Designing a minibinder against UPF0122 protein H8S62_02485

This site asks a binder to cover a long, mostly helical surface where hydrophobic side chains lie among charged ones, many of them acidic. Burying the former displaces water, while the latter need either water or a polar partner. The target is UPF0122 protein H8S62_02485 from Eubacteriales, and the binder is a 69-residue minibinder with three helices. All structures and binding effects here come from computed models, not from measurement.

Target sequence: MKNQAFRMALLFDFYGDMLTDRQKEFFDLYYNEDLSLSEIAENYGITRQGVRDVIVRAEGIMQELEDKTGIIRRFQRMQEQFSDIERAADGILAINSEHSYDSDIETLATEIKDAVSLMKQE

Starting binder: MKRLTFRERYKDLLLKIGRAIGELPSKIGDLGKDDDDVYEEYSEVIDVLIEKFTEPFDELFLEALSDDE

This is the structural model for those sequences.
């Protein structure tokens, strides 16, 4: 459930500009503002099913774009590699500390670890 | 200032990682001139960094999308 909401927010962040204004509005209200389908329907004077139909269509459009482009899949694959990247950066720091210390190598490896750590936190 | 979009933050962090990975071979090469074992040890770990950083950009996936050539 939390993972589904996160995935939908990610789709919207990457592909939301490809939606109609109504699709963007309803999707944003439902997934980002946490309004219920009934609350959105009441605000816009349409049926709950009508709101659901707009959101489902928006999800389909974005999923089709992801099926063709794979941008989110590449992002997720990078995230799967973060533990290995972080471990390798630690290996560089260990070698650097055990041999001729170089402050540039320390800085570069630390930049990698810090960036990976931020990306893992999301 | 507003928080960066997920995509903007992701891009910035990836650029930092890529830059650092690109600079490491030169720095390590300078150290390794005096010690082949140290160079070899670094080279092994650098190869892992490069592989893991570039692996998500699957060449087969790009070929599948290249119907337009």
């Amino acid at each position: 459930m939390k993972n589904q909401a996160f995935r939908m927010a990610l789709l919207f962040d990457f592909y939301g500009d490809m939606l109609t204004d109504r699709q963007k509005e309803f999707f944003d209200l439902y997934y980002n503002e946490d309004l219920s389908l009934s609350e959105i329907a009441e605000n816009y004077g349409i049926t709950r099913q009508g709101v659901r139909d707009v959101i489902v269509r928006a999800e389909g459009i974005m999923q089709e774009l992801e099926d063709k482009t794979g941008i989110i899949r590449r992002f997720q694959r990078m995230q799967e590699q973060f533990s290995d990247i972080e471990r390798a950066a630690d290996g560089i720091l260990a070698i650097n500390s055990e041999h001729s210390y170089d402050s540039d190598i320390e800085t570069l490896a630390t930049e990698i670890k810090d960036a990976v750590s931020l990306m893992k936190q999301e | 200032m507003k928080r960066l979009t997920f995509r903007e933050r992701y891009k910035d962090l990836l650029l930092k990682i890529g830059r650092a990975i690109g600079e490491l071979p030169s720095k390590i090469g300078d150290l390794g001139k005096d010690d082949d074992d140290v160079y070899e040890e670094y080279s092994e770990v650098i190869d892992v960094l490069i592989e893991k950083f570039t692996e998500p950009f699957d060449e087969l996936f790009l070929e599948a999308l290249s119907d337009d050539e």

At the start, binder helix 1 runs from target F14 and M119 to target D104, and helix 2 lies along target M78 to H99. Each mutant is compared with the baseline, meaning the best design so far. All substitutions are in the binder, and target residues are labelled as such.

1. K27Q with E55S lowers predicted affinity. K27, in helix 1, forms a salt bridge with target D104 and rests against target I105. Glutamine still reaches the aspartate but loses both the charge pairing and the isoleucine, which binder I28 now touches. E55 in helix 2 only grazes target Q81, and serine has no lasting contact, so the missing salt bridge is the likelier cause.

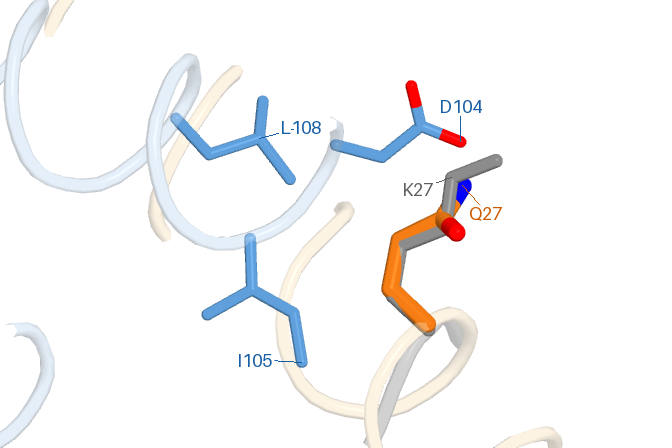
K27Q beside target D104, I105 and L108, with the old side chain in gray, the new one in orange and target residues in blue. These views use one predicted model apiece and draw its polar contacts as dashes; the text goes by what most predictions agree on, which may be fewer bonds.

2. Predicted binding is reduced by A20L with V38T. A20 in helix 1 sits against target L108 and I112, whereas leucine meets target E111 and I112, and binder L24 loses target I105. Threonine at 38, in helix 2, keeps the contact with target H99 and adds a hydrogen bond. The larger residue at 20 may be nudging helix 1 out of its close fit.

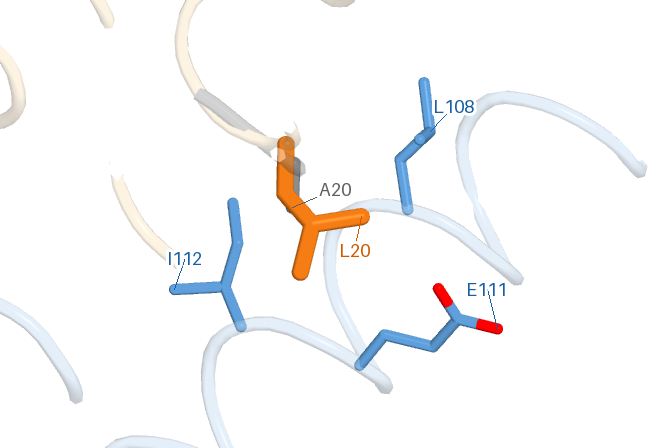
A20L with target L108, E111 and I112.

3. R9D with K27E is predicted to be severely damaging. In the baseline, R9 of helix 1 brushes target E122 and K27 pairs with target D104. The mutant cannot be placed reliably, so its contacts are unknown. Both substitutions put a carboxylate where a positive charge faces an acid, which makes repulsion a reasonable inference.

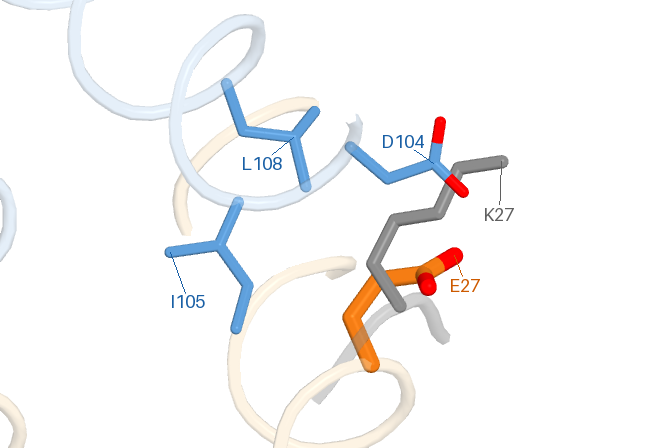
K27E near target D104, I105 and L108.

4. With V38S and V45Y, both in helix 2, predicted binding is essentially unchanged. Serine gives up the contact with target H99. Tyrosine keeps valine's contacts with target A88 and I92 and extends to target G91 and I95, while binder E63 gains a salt bridge with target R74. The gains and losses may cancel, and the starting design remains the baseline.

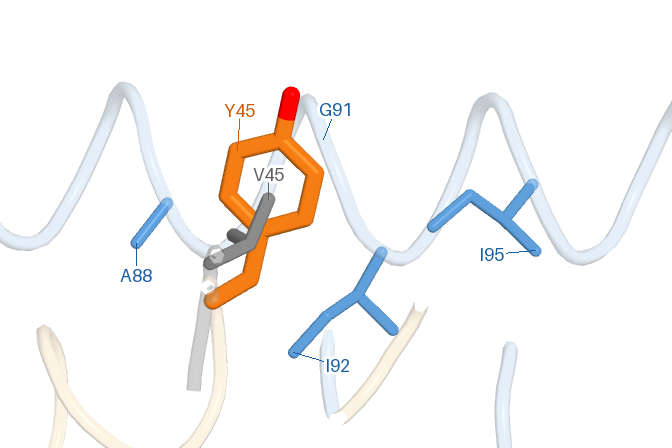
V45Y against target A88, G91, I92 and I95.

5. Predicted affinity is lower for P56Q with F61D. P56, in the loop after helix 2, lies against target R77, M78 and Q81. Glutamine hydrogen bonds to target Q81 and the backbone of target M78, but binder L14 loses that methionine. In helix 3, aspartate drops the faint contact of F61 with target R74. The new hydrogen bonds apparently fail to repay the disturbed packing.

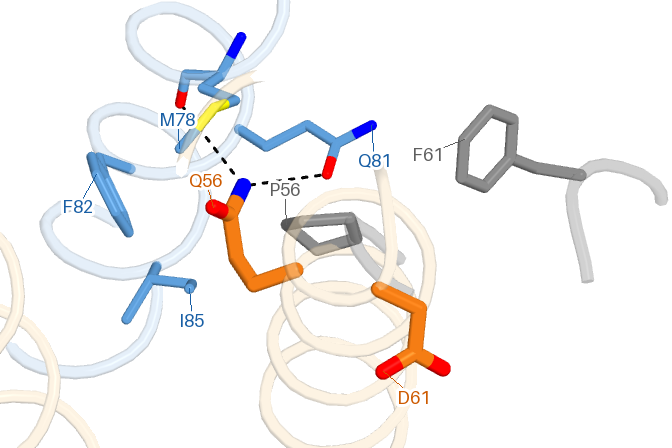
P56Q and F61D with target M78, Q81, F82 and I85, the old binder overlaid on the new pose.

6. Y10L with D68L gives much higher predicted affinity. Leucine at 10, in helix 1, retains target F75 and M119 and adds target F14. D68 in helix 3 has no stable partner, but leucine there reaches target Y15 and T69, and binder F61 settles onto target F75 and M78. Removing a hydroxyl and a charge plausibly suits this largely hydrophobic region, though their shares cannot be separated. Both substitutions enter the baseline.

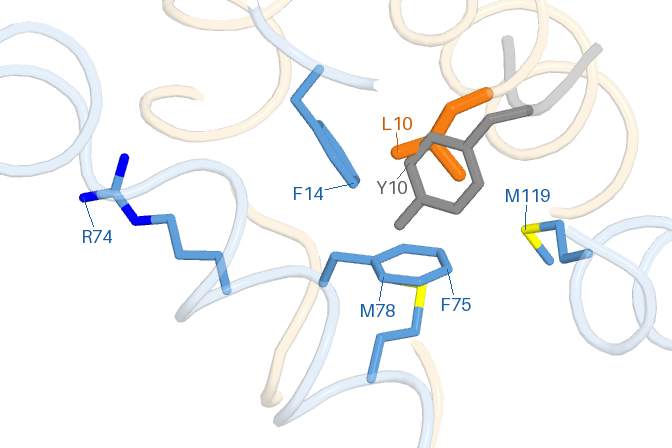
Y10L among target F14, R74, F75, M78 and M119.

7. Combining I17A with P56Y sharply reduces predicted binding. I17 in helix 1 contacts target I112 and A115, while alanine hardly reaches the isoleucine. Tyrosine at 56 keeps target Q81 but loses target R77 and M78, and helix 3 sheds contacts with target F75 and I71. A cavity at 17, a loop deprived of proline's rigidity, or both could be responsible.

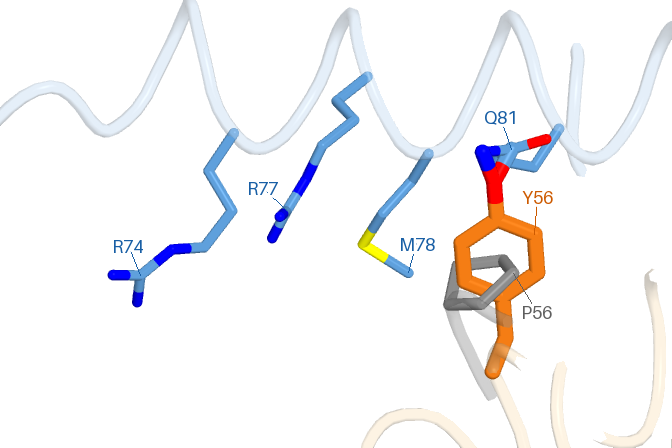
P56Y beside target R74, R77, M78 and Q81.

8. For L24V with L49Y, predicted affinity is far lower. In the baseline, L24 of helix 1 meets target I105 and L108, and L49 of helix 2 fits among target I85, A88 and I112. No dependable bound arrangement emerges for the mutant. Valine may be too short for the first patch, and tyrosine too large and polar for the second.

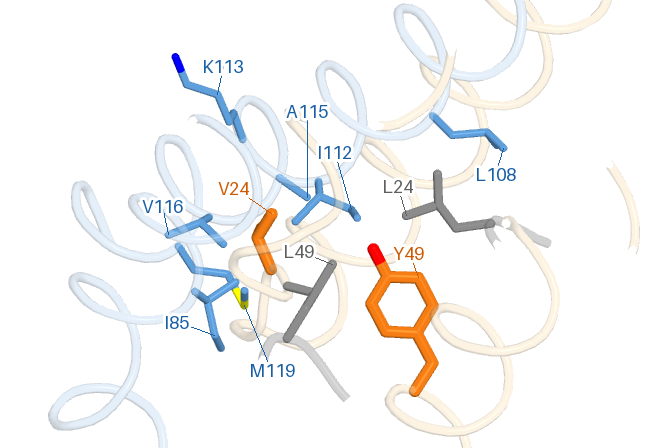
L49Y and L24V laid onto the earlier design's pose, with target residues including I85, L108 and I112.

9. The pair R7K and I28W is predicted to be highly damaging. R7 in helix 1 lies against target F14, hydrogen bonds to its backbone and forms a salt bridge with target D17. I28, further along that helix, only skims target I105. The mutant's placement is too uncertain to read contacts from. Lysine keeps the charge but may miss arginine's hydrogen-bonding geometry, and tryptophan may simply not fit.

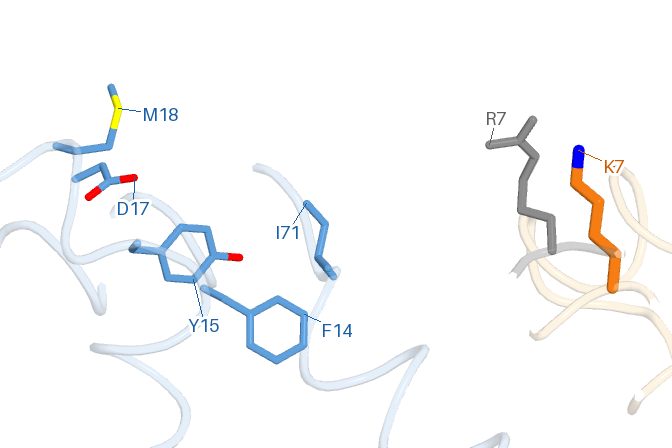
R7K with target F14, Y15, D17, M18 and I71.

10. Predicted binding is improved by F6R with I17V. F6 in helix 1 touches target D13, F14 and E122. Arginine keeps these neighbours and forms salt bridges with the acids, which is the likeliest source of the gain. Valine at 17 holds target I112 but lets go of target A115, so a modest trim seems acceptable here. Both substitutions are carried forward.

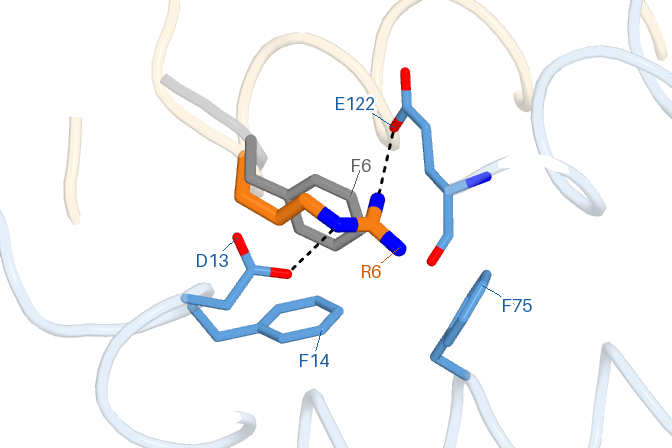
F6R among target D13, F14, F75 and E122.

11. A20L, now paired with A64N, lowers predicted affinity. Leucine again trades target L108 for target E111 while keeping target I112. Asparagine in helix 3 loses alanine's contact with target I71, and binder R7 loses its hydrogen bond to the backbone of target F14. Together with mutant 2, this suggests that position 20 suits a small residue, although A20L is not tested alone in either.

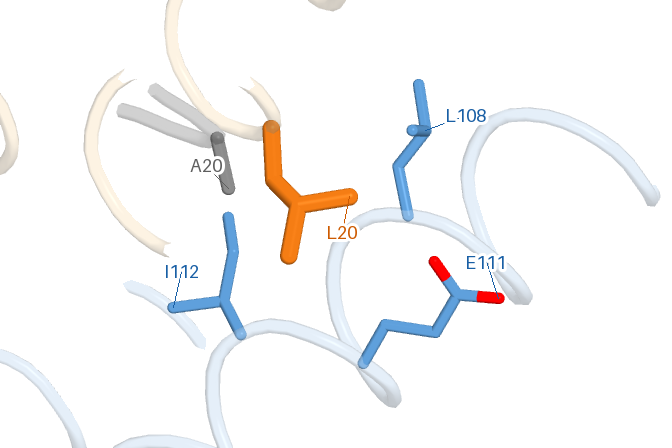
A20L next to target L108, E111 and I112.

12. L14F with K27A reduces predicted binding. Phenylalanine at 14, in helix 1, keeps target M119 but exchanges target M78 for target F82. Alanine at 27 cannot pair with target D104 and only brushes target I105 and L108. The binder shifts, and its R6 loses the salt bridge with target D13. Either extra bulk at 14 or the missing charge at 27 could account for the result.

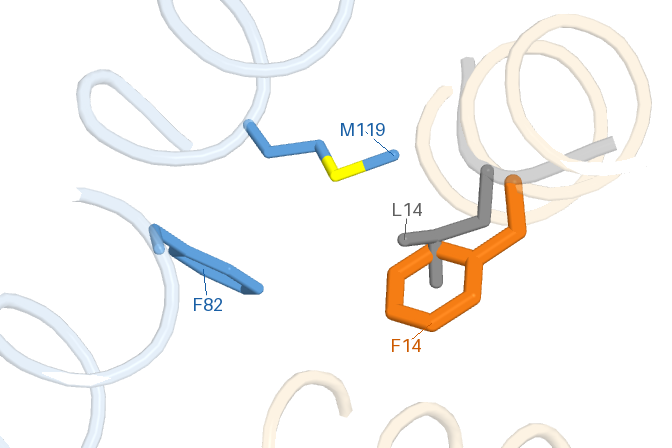
L14F with target F82 and M119, the old binder overlaid on the new pose.

13. V45N with S66E is predicted to be advantageous. Asparagine touches target A88, G91 and I92, just as valine does, and position 66 in helix 3 has no persistent target contact before or after. Binder V48 gains target A88, but binder Y42 loses its hydrogen bond to target N96. The contacts do not explain the improvement. Both substitutions join the baseline.

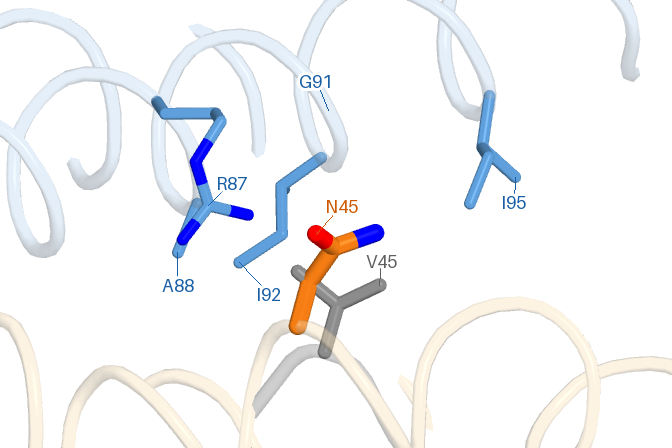
V45N beside target R87, A88, G91, I92 and I95.

14. Predicted affinity is much lower with L14W and V48R. Like phenylalanine, tryptophan leaves target M78 for target F82, also reaching target I85, and binder R6 again parts from target D13. Arginine at 48, in helix 2, turns valine's contact with target D84 into a salt bridge but comes close to the positive target R87. The recurring pattern suggests that an aromatic ring at 14 displaces helix 1, and repulsion at 48 may add to the cost.

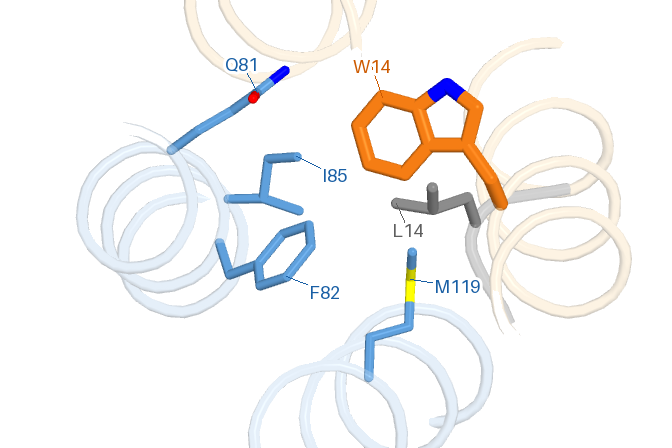
L14W with target Q81, F82, I85 and M119, the old binder overlaid on the new pose.

15. R7L together with F61L is predicted to be damaging. Leucine at 7 still contacts target F14, Y15 and I71, but can supply neither the backbone hydrogen bond nor the salt bridge with target D17. Leucine at 61 loses the ring's contacts with target I71, R74 and F75, which binder L60 takes over, and binder D58 loses its salt bridge with target R74. Hydrophobic contact alone seems not to replace what is lost.

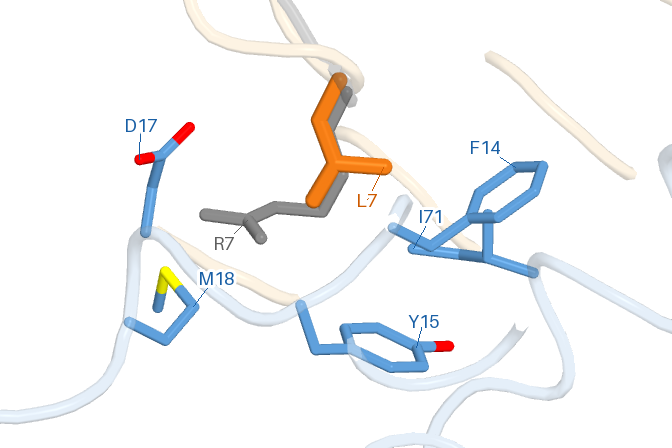
R7L among target F14, Y15, D17, M18 and I71.

16. With R19N and F53Y, predicted binding is greatly reduced. Asparagine in helix 1 gives up the salt bridge between R19 and target E111. F53 in helix 2 rests on target M78 and I85, whereas tyrosine keeps only a faint touch on the isoleucine. Its hydroxyl is probably unwelcome in this nonpolar spot, though the lost charge pair could matter as much.

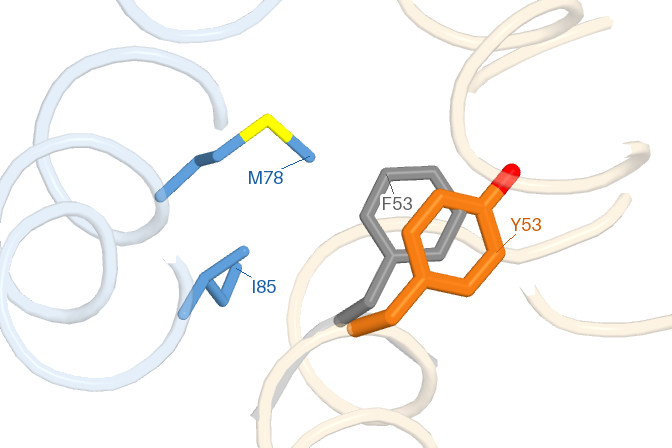
F53Y against target M78 and I85.

The best design overall is mutant 13, which carries F6R, Y10L, I17V, V45N, S66E and D68L. Its predicted binding is much better than that of the starting design, and its interface is modelled with confidence.

Final binder: MKRLTRRERLKDLLLKVGRAIGELPSKIGDLGKDDDDVYEEYSENIDVLIEKFTEPFDELFLEALEDLE

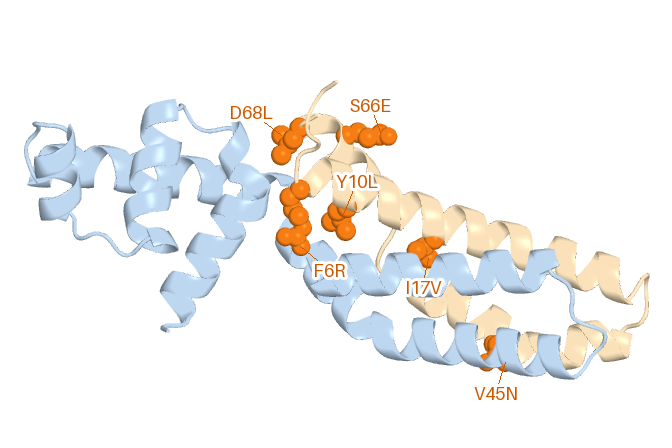
The whole final complex, with the target in pale blue, the binder in pale orange and side chains that differ from the start as orange spheres.

For this target, the predictions favor a closely fitted hydrophobic face bordered by positive charges. Since the substitutions come in pairs, preferences at single positions are inferences. In helix 1, that face uses leucine at 10, 14 and 24, valine or isoleucine at 17 and alanine at 20. L49 and F53 cover the region around target I85, P56 sits on target M78, and F61 and L68 extend the contact to target F75, I71 and Y15. Position 45 is more forgiving, accepting valine, tyrosine or asparagine.

At the border, the models favor R6 facing target D13 and E122, R7 facing target D17 and the F14 backbone, R19 facing target E111, and K27 facing target D104. They disfavor neutralizing or reversing these charges, adding bulk at 14, 20 or 49, cutting 17 back to alanine, putting a hydroxyl on F53 and replacing P56. A new hydrogen bond or salt bridge is not enough to raise predicted affinity when the existing packing is disturbed along with it.